# A nanobody interface with a sea urchin glycolipid transfer protein domain

Target, a glycolipid transfer protein domain-containing protein from Euechinoidea: MDVTVVRNNFTAAKSAAGDVDFEPFLKGYDEIARLYDSMGQVFHFASKDMRSRIKTVNNLTKEDGSVYTAVVKALDHEKAQGIKKKTKGGVTAASKILLEMHWDVAFFILIMKRMGEAQDDTKMSQVARKAYDDSLAPHNALPIRTAARLACKTLPIRKDFVEKYLKQNTAEAVALLPATIGALKAIHSIMEAAFIKNDLMKEAEAEAARNKAEDATQPGV

Starting binder, a 123-residue nanobody (VHH): EVQLVESGGGVVQPGRSLRLSCAASGFTLSEVFMHWVRQAPGKGLEWIGNIFPLGLIAYNPSLKSLVTISRDDSTNTLYLQMNSLRAEDTAIYYCARGDGFSSYYLGEYFSSWGKGTLVTVSS

In silico complex, binder last:
Amino acid sequence: MDVTVVRNNFTAAKSAAGDVDFEPFLKGYDEIARLYDSMGQVFHFASKDMRSRIKTVNNLTKEDGSVYTAVVKALDHEKAQGIKKKTKGGVTAASKILLEMHWDVAFFILIMKRMGEAQDDTKMSQVARKAYDDSLAPHNALPIRTAARLACKTLPIRKDFVEKYLKQNTAEAVALLPATIGALKAIHSIMEAAFIKNDLMKEAEAEAARNKAEDATQPGV
Amino acid sequence: EVQLVESGGGVVQPGRSLRLSCAASGFTLSEVFMHWVRQAPGKGLEWIGNIFPLGLIAYNPSLKSLVTISRDDSTNTLYLQMNSLRAEDTAIYYCARGDGFSSYYLGEYFSSWGKGTLVTVSS
């Protein structure tokens, strides 16, 4: 995974109008998915699922390229049309698929930030588990949470993680992270505001609360 | 056409063991996520565990000591071994196919379901 590709595309994704343009956002999101491609079976299937989301967004653009070009524009359109789960063309609604992508980005921000703050001998298993629990875990069903937590145990120390999975070495990656995280957070903030504006967070927050309560009752969680 | 057929249910005494089977057709089990799920009378769905395409197995932490999942790729069959059965294990048991790694609701997570097999644990 190339940290510069993520930085450059998330920087380009912020439009002059204060929206998030799909084309560069999807390129940056696809590069995030590359991190997971070779990290074992669980992460490999996570990356395939991320690419399925990219395909869904591209299908929305094919269905209506006048509105499905940017995040705020797409969400405002779907709110105005009463679209909730699927478009009239049978494609999964942007309101659903972009929220999932939004949570994937939030997890990536945390894992990269905490990796940059770690030491070379720090176990990435611990870093990834905490980042997962603090971001994605409330939004995933129990099968996914169980698999993700199991997969985190297989991750090496930071030195080996960077060497194996990033294009940059440790010094280069750590130097690039402030600007990269800044660009990611800028996009995340615009998207978060758009979900709140369109009243898209309530069901997800209720589900997150149920998942947190379920974990509190599980042995060894 | 995708089909999933569970079998091996019935009435068993507490403390006994039972093995359930799920015969799959129209797809290869080793290409998808396969799950066991149960529904006790008047209750919601409970996820038991799954097997990944390459054989990684994950269990519901609450059931991990009681169940074993296995897959026979040569017969395209999924198995659930249940041990030390209790009255609360009375449920309809389903095998289910998952096509992705994204789910926000348990029911939406599964693309295909069997009709289920009833297990009744009673003395």

All structures and binding outcomes described here are computational predictions, and none comes from an assay. Numbering runs sequentially along each chain and follows no antibody scheme.

The site is mostly helical. In the starting model, the binder's CDR1 and CDR2 loops cover target Gln41, Val42 and Phe45, while its framework residue Trp47 lies against target Leu142, Pro143 and Thr146. CDR3 reaches from this largely hydrophobic surface across the target's Asn140–Ala141 loop to the acidic pair Glu203 and Glu207. Each design is made from the best design so far and compared with it.

## The CDR3 aromatics and the CDR2 surface

For binder Phe101 to Tyr, predicted binding suffers greatly, and the starting design stays. Phe101 sits in CDR3 among target Val42, Phe45, Ala46, Asp49, Ile144 and Ala147, with a backbone hydrogen bond to Asp49. The Tyr variant cannot be placed reliably on the target, so its contacts are unknown. A plausible inference is that this mostly nonpolar pocket lacks the room or the hydrogen-bonding partner that a hydroxyl needs.

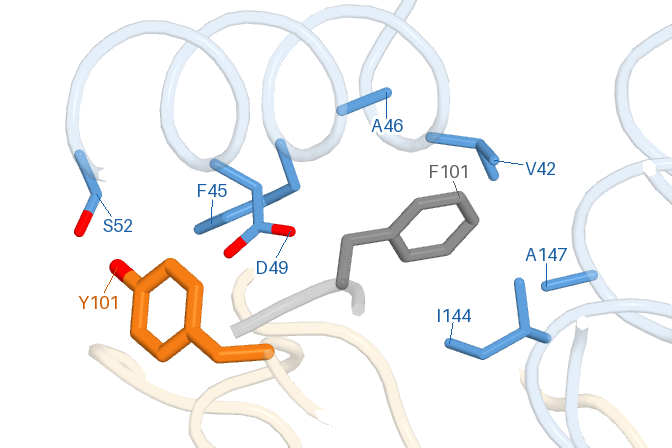
Phe101 to Tyr, laid onto the earlier design's pose, with the old side chain in gray, the new one in orange, and target residues including Phe45, Asp49 and Ile144 in blue. In every panel, a dashed line is a polar contact in that particular model; the text counts only contacts that most of the models share.

Changing binder Tyr104 to Arg is expected to weaken binding, and the change is dropped. The CDR3 ring touches target Glu100, Trp103 and His139, of which Arg retains only Trp103. CDR2 also loses contacts with target Gln41 and Phe45, and new contacts elsewhere with target Ala148 and Leu150 apparently do not compensate. Nearby acidic residues alone seem insufficient to make a positive charge useful.

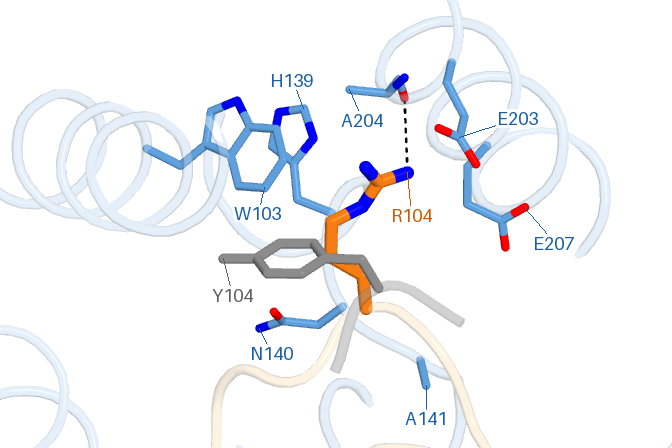
Tyr104 to Arg, with target Trp103, His139, Glu203 and Glu207.

If we change binder Ala58 to Ile, the model shows tighter binding, and this becomes the best design so far. Ala58, in CDR2, only grazes target Thr146, whereas Ile rests against Thr146, Ala147 and Leu150. Binder Pro61 also gains Thr146, while binder Phe52 loses Ala147. The larger, branched side chain probably covers a nonpolar helix face that a methyl group leaves exposed.

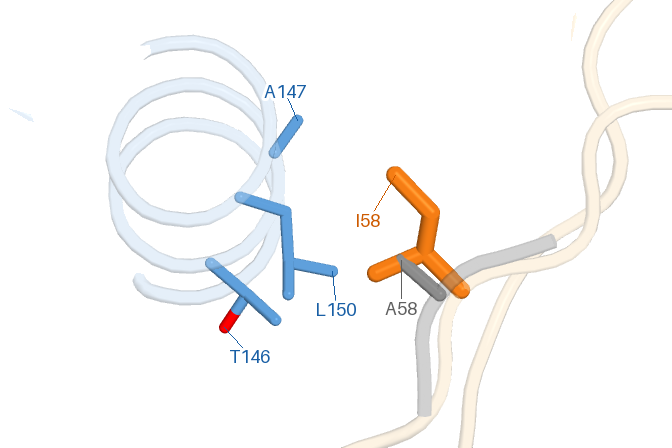
Ala58 to Ile, with target Thr146, Ala147 and Leu150.

Grafting Tyr104 to Ser, Tyr105 to Arg and Gly107 to Glu onto the best design so far improves its predicted grip, and all three CDR3 changes are carried forward. Ser104 gives up the ring's contacts with target Trp103 and Ala204 but keeps His139, adding a hydrogen bond to Glu207 and a backbone hydrogen bond to Asn211. Where binder Tyr105 hydrogen-bonds to target Glu203, Arg forms salt bridges with both Glu203 and Glu207. Binder residue 107 has no stable contact in either form. A better polar match to the acidic helix is a likely explanation, although no single change can be credited.

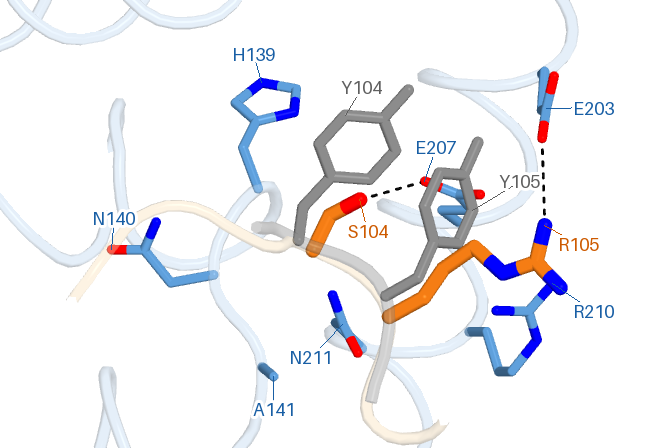
Tyr104 to Ser and Tyr105 to Arg, with target His139, Glu203, Glu207 and Asn211.

Phe52 to Trp in the binder produces tighter modelled binding than the best design so far, and it is kept. Both rings at this CDR2 position meet target Gln41, Val42, Phe45 and Ala147. The larger indole may cover that patch more fully, but the contacts do not establish this. Indeed, binder Leu54 and Phe101 lose their backbone hydrogen bonds to the target, and Phe101 loses contact with target Val42.

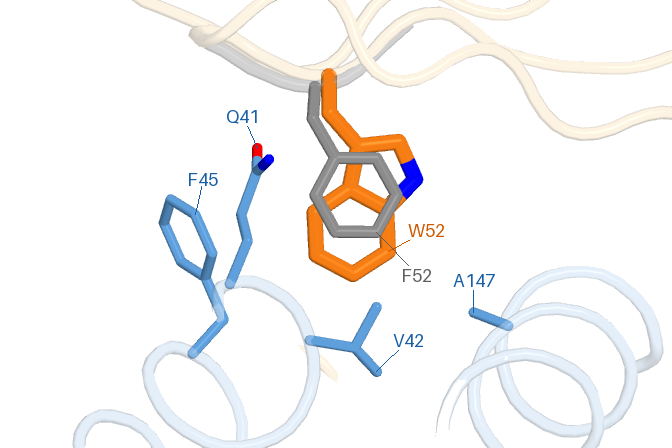
Phe52 to Trp, with target Gln41, Val42, Phe45 and Ala147.

## Around target Phe45, Asp49 and Pro143

With binder Gly100 to Leu, predicted binding is essentially unaffected, so Gly stays. This CDR3 glycine has no consistent partner, and Leu merely brushes target Asp49. Binder Arg105 is no longer close to the like charge of target Arg210, with no evident benefit. Hydrophobic bulk seems to add little when it finds no surface to cover.

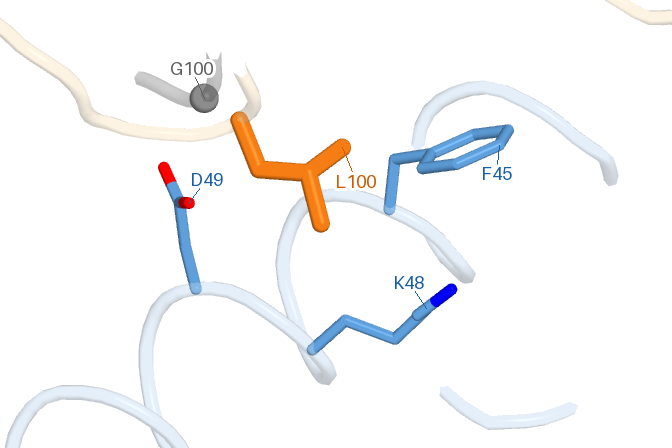
Gly100 to Leu, with target Phe45, Lys48 and Asp49.

Changing binder His35 to Thr is expected to weaken binding sharply, and His is retained. This CDR1 residue only skims target Pro143, and Thr makes no lasting contact. Elsewhere, binder Pro53 loses target Phe45, binder Ser62 loses its backbone hydrogen bond to target Gln218, and binder Phe101 stops packing against target Asp49, although backbone hydrogen bonds to Gln41 and Asp49 return. These scattered shifts suggest that His35 helps position the surrounding loops.

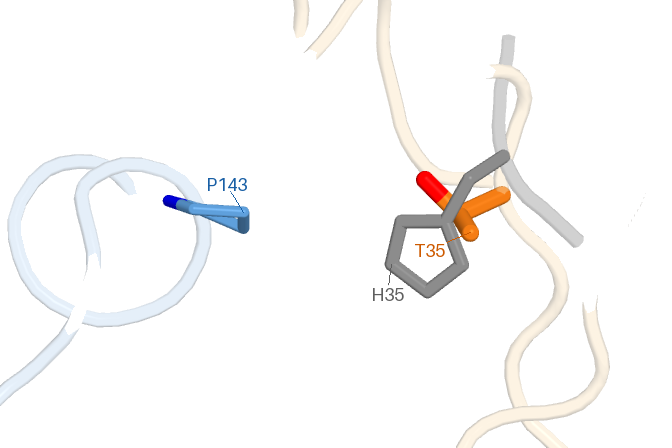
His35 to Thr, with target Pro143.

If we change binder Tyr109 to Ile, computed binding holds about steady, and the change is not adopted. The CDR3 tyrosine lies against target Pro143 and Ile144, while Ile reaches only Pro143. Binder Arg105 picks up its salt bridge to target Glu203, a contact that comes and goes between models. The aromatic ring appears dispensable here.

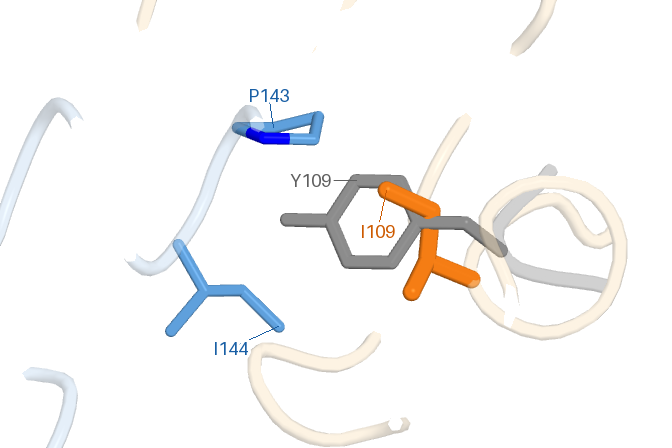
Tyr109 to Ile, with target Pro143 and Ile144.

Introducing Phe33 to Gly, Trp52 to Phe, Ile58 to Ala and Ser104 to Arg into the best design so far greatly loosens its predicted grip, and the set is discarded. Gly33 loses the CDR1 contact with target Phe45, Phe52 no longer reaches target Gln41 or Val42, and Ala58 gives up target Ala147 and Leu150. Arg104 gains contact with target Trp103 and a salt bridge to Glu207, but lacks the backbone hydrogen bond to Asn211. Shrinking three hydrophobic side chains probably costs more than a salt bridge can return, though the individual effects cannot be separated.

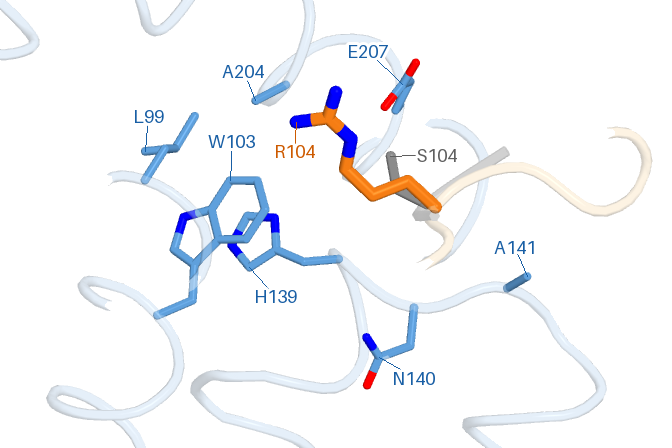
Ser104 to Arg, with target Trp103, His139 and Glu207.

## The middle of CDR3 and the edge of CDR2

Ser102 to Gly in the binder gives predicted binding comparable to the best design so far, which remains in place. The CDR3 serine makes only glancing contact with target Asp49, Arg53 and Glu100, and Gly forms a backbone hydrogen bond to target Asn140. The serine side chain seems to contribute little.

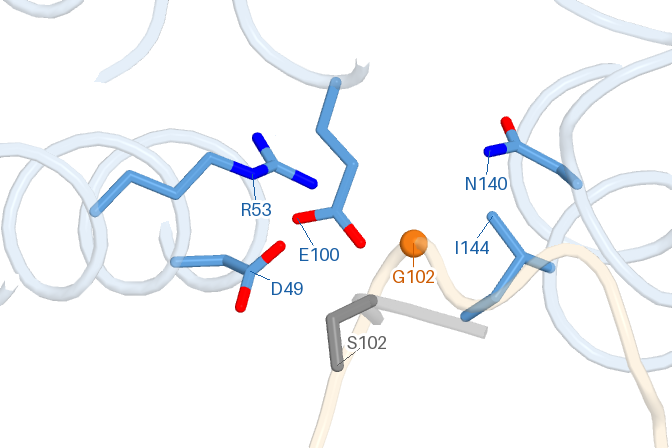
Ser102 to Gly, with target Asp49, Arg53, Glu100 and Asn140.

For the combination of binder Leu56 to His, Phe101 to Tyr, Ser103 to Glu and Ser104 to Leu, predicted binding suffers severely, and none is kept. Beforehand, Leu56 lies at the fringe of target Gln41 and Val42, Phe101 occupies its pocket, Ser103 pairs its backbone with target Ala141, and Ser104 bonds to target Glu207 and Asn211. The variant yields no trustworthy arrangement of the complex. Tyr101 is a reasonable suspect because it has a similar effect alone, but the other changes may contribute.

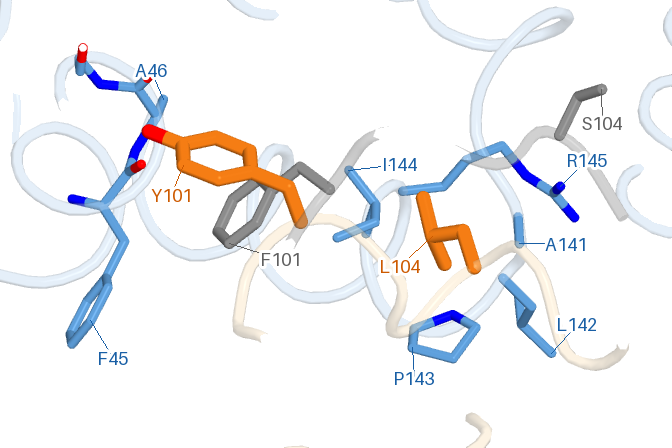
Phe101 to Tyr and Ser104 to Leu, laid onto the earlier design's pose, with target Phe45, Ala46, Ala141 and Ile144.

Changing binder Ser103 to His is expected to weaken binding, so Ser stays. The main-chain hydrogen bond with target Ala141 disappears, leaving only faint contacts with target Glu100, His139 and Asn140. Neighboring binder Ser104 also loses its backbone hydrogen bond to target Asn211. The bulky ring probably displaces this stretch of CDR3, which would explain how a side-chain change breaks a backbone interaction.

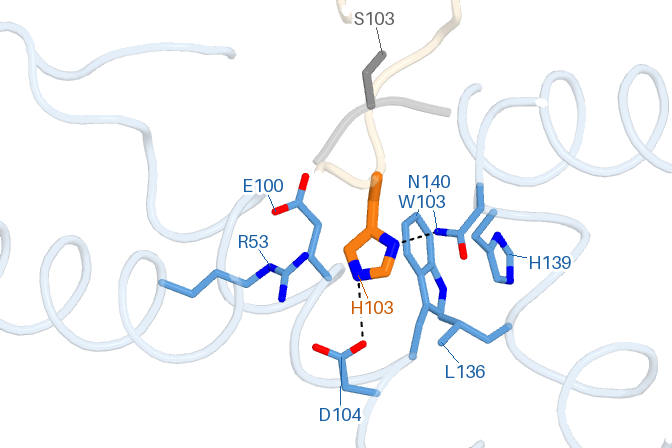
Ser103 to His, with target Glu100, His139 and Asn140.

If we change binder Gly100 to Asn, the model shows roughly steady binding, and Gly again remains. Neither residue engages the target consistently, and the loss of binder Pro53's contact with target Phe45 carries no clear penalty. Polar and nonpolar replacements thus behave alike, suggesting that this position offers little to gain.

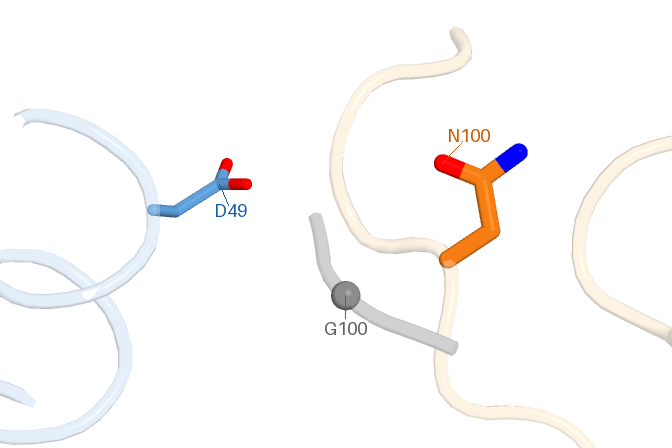
Gly100 to Asn, with target Asp49.

Grafting Leu56 to Arg onto the best design so far drastically loosens its modelled grip, and the change is dropped. Both side chains at this CDR2 position lie only lightly against target Gln41 and Val42. The losses fall on their binder neighbors, as Trp52 leaves target Ala147, Pro53 leaves target Phe45 and Leu54 leaves target Gln41. A long, charged residue may disturb how the loop sits on this largely nonpolar surface.

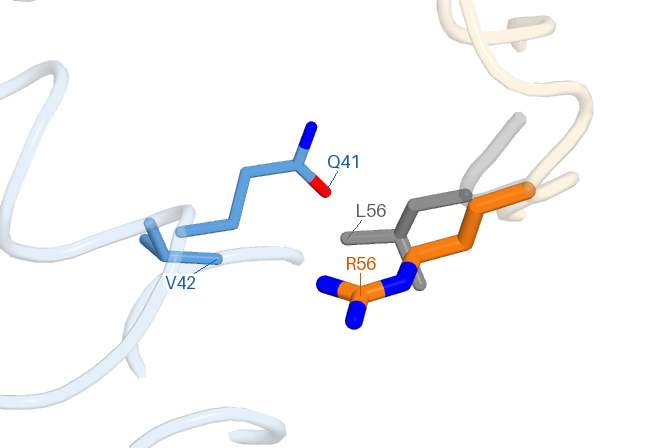
Leu56 to Arg, with target Gln41 and Val42.

Leu106 to Met in the binder produces looser predicted binding than the best design so far, so Leu stays. Both CDR3 side chains rest on target Pro143, and the contacts do not explain the difference. Branched Leu may fit the proline ring better than the more flexible Met.

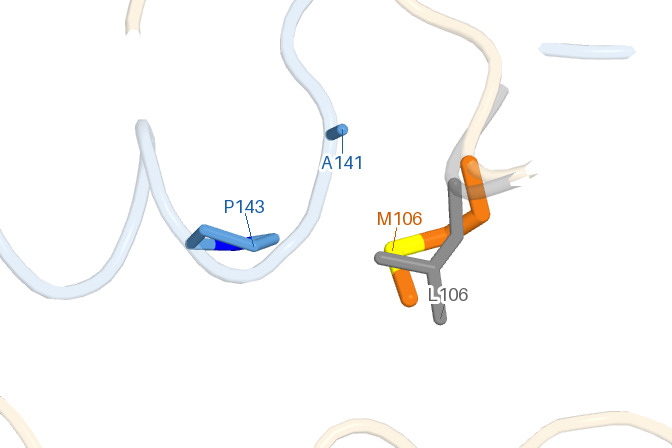
Leu106 to Met, with target Ala141 and Pro143.

With binder Ser104 to Pro, computed binding is about the same, and Ser is retained. Pro preserves the packing against target His139 and Glu207 and the backbone hydrogen bond to Asn211, but loses the hydrogen bond to Glu207. Binder Arg105 gains the salt bridge to target Glu203. Either the serine hydroxyl matters little or that bridge offsets its loss.

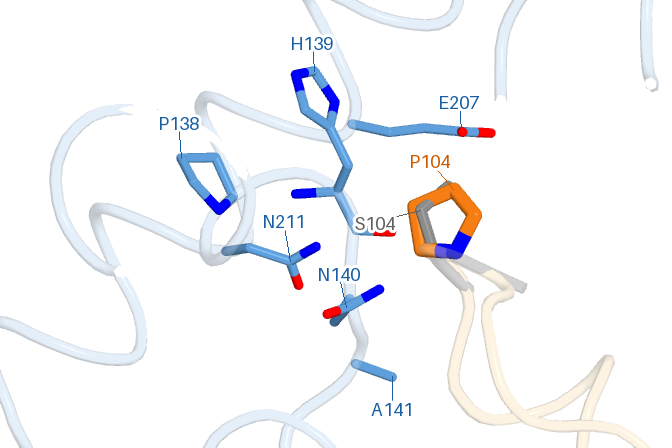
Ser104 to Pro, with target His139, Glu207 and Asn211.

Together, binder Leu54 to Gly, Ser102 to Gly, Ser103 to Thr and Tyr109 to Ile are expected to improve binding, and all four are kept. Gly54 retains only a trace of leucine's contact with target Gln41, while Gly102 trades serine's marginal contacts for a backbone hydrogen bond to target Lys96. Thr103 maintains the main-chain bond to target Ala141, and Ile109 keeps target Pro143 but loses Ile144. Binder Arg105 again bridges to target Glu203. The changes at 102 and 109 are each neutral alone, so the gain may come from Gly54, Thr103 or the combination.

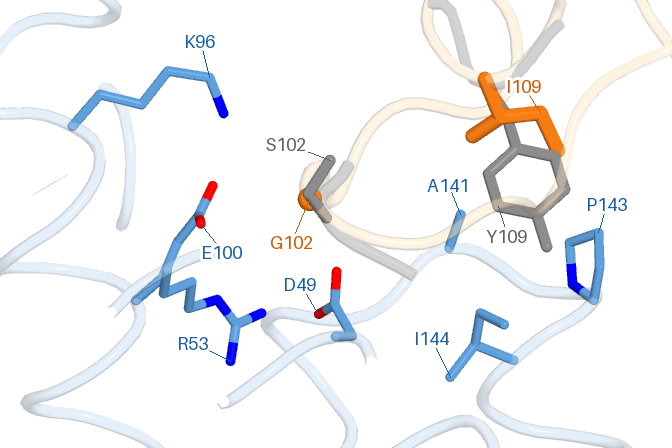
Ser102 to Gly and Tyr109 to Ile, with target Asp49, Lys96, Pro143 and Ile144.

## The interface as a whole

This last design is the best overall and is predicted to bind far better than the starting nanobody. It carries Phe52 to Trp, Leu54 to Gly, Ala58 to Ile, Ser102 to Gly, Ser103 to Thr, Tyr104 to Ser, Tyr105 to Arg, Gly107 to Glu and Tyr109 to Ile.

Final sequence: EVQLVESGGGVVQPGRSLRLSCAASGFTLSEVFMHWVRQAPGKGLEWIGNIWPGGLIIYNPSLKSLVTISRDDSTNTLYLQMNSLRAEDTAIYYCARGDGFGTSRLEEIFSSWGKGTLVTVSS

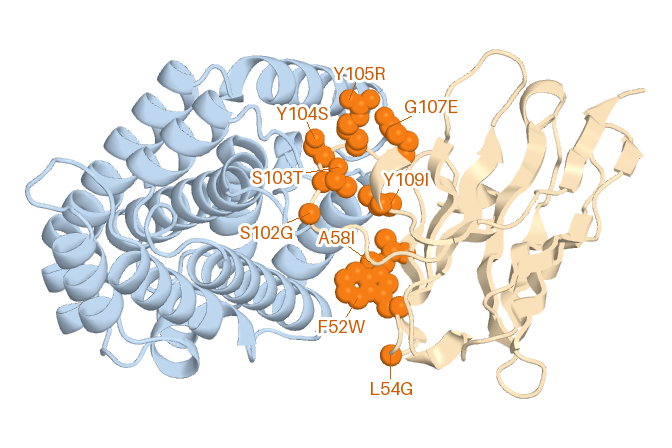
The whole final complex, with the target in pale blue, the binder in pale orange, and side chains that differ from the start as orange spheres.

The predictions favor broad hydrophobic coverage of target Val42, Phe45 and the helix from Leu142 to Leu150. On the binder, this means Phe at 101, a large aromatic Trp at 52, and branched aliphatic residues at 58 (Ile) and 106 (Leu). Binder Phe33 and Trp47 also cover this surface, although neither is tested alone.

Along the polar part of the site, the predictions favor compact binder residues that preserve backbone hydrogen bonds: Ser or Thr at 103 facing target Ala141, and Ser or Pro at 104 facing target Asn211. Binder Arg105 complements target Glu203 and Glu207, though its support comes from a combined change. Binder positions 100, 102 and 109 tolerate the replacements tried.

The changes to avoid in the binder, on these predictions, are Tyr at 101, His at 103, Arg at 56 or 104, Met at 106, Thr at 35, and probably the joint shrinking of 33, 52 and 58. His35 and Leu56 are best preserved despite their slight contact with the target, since they appear to support the residues that carry the interface.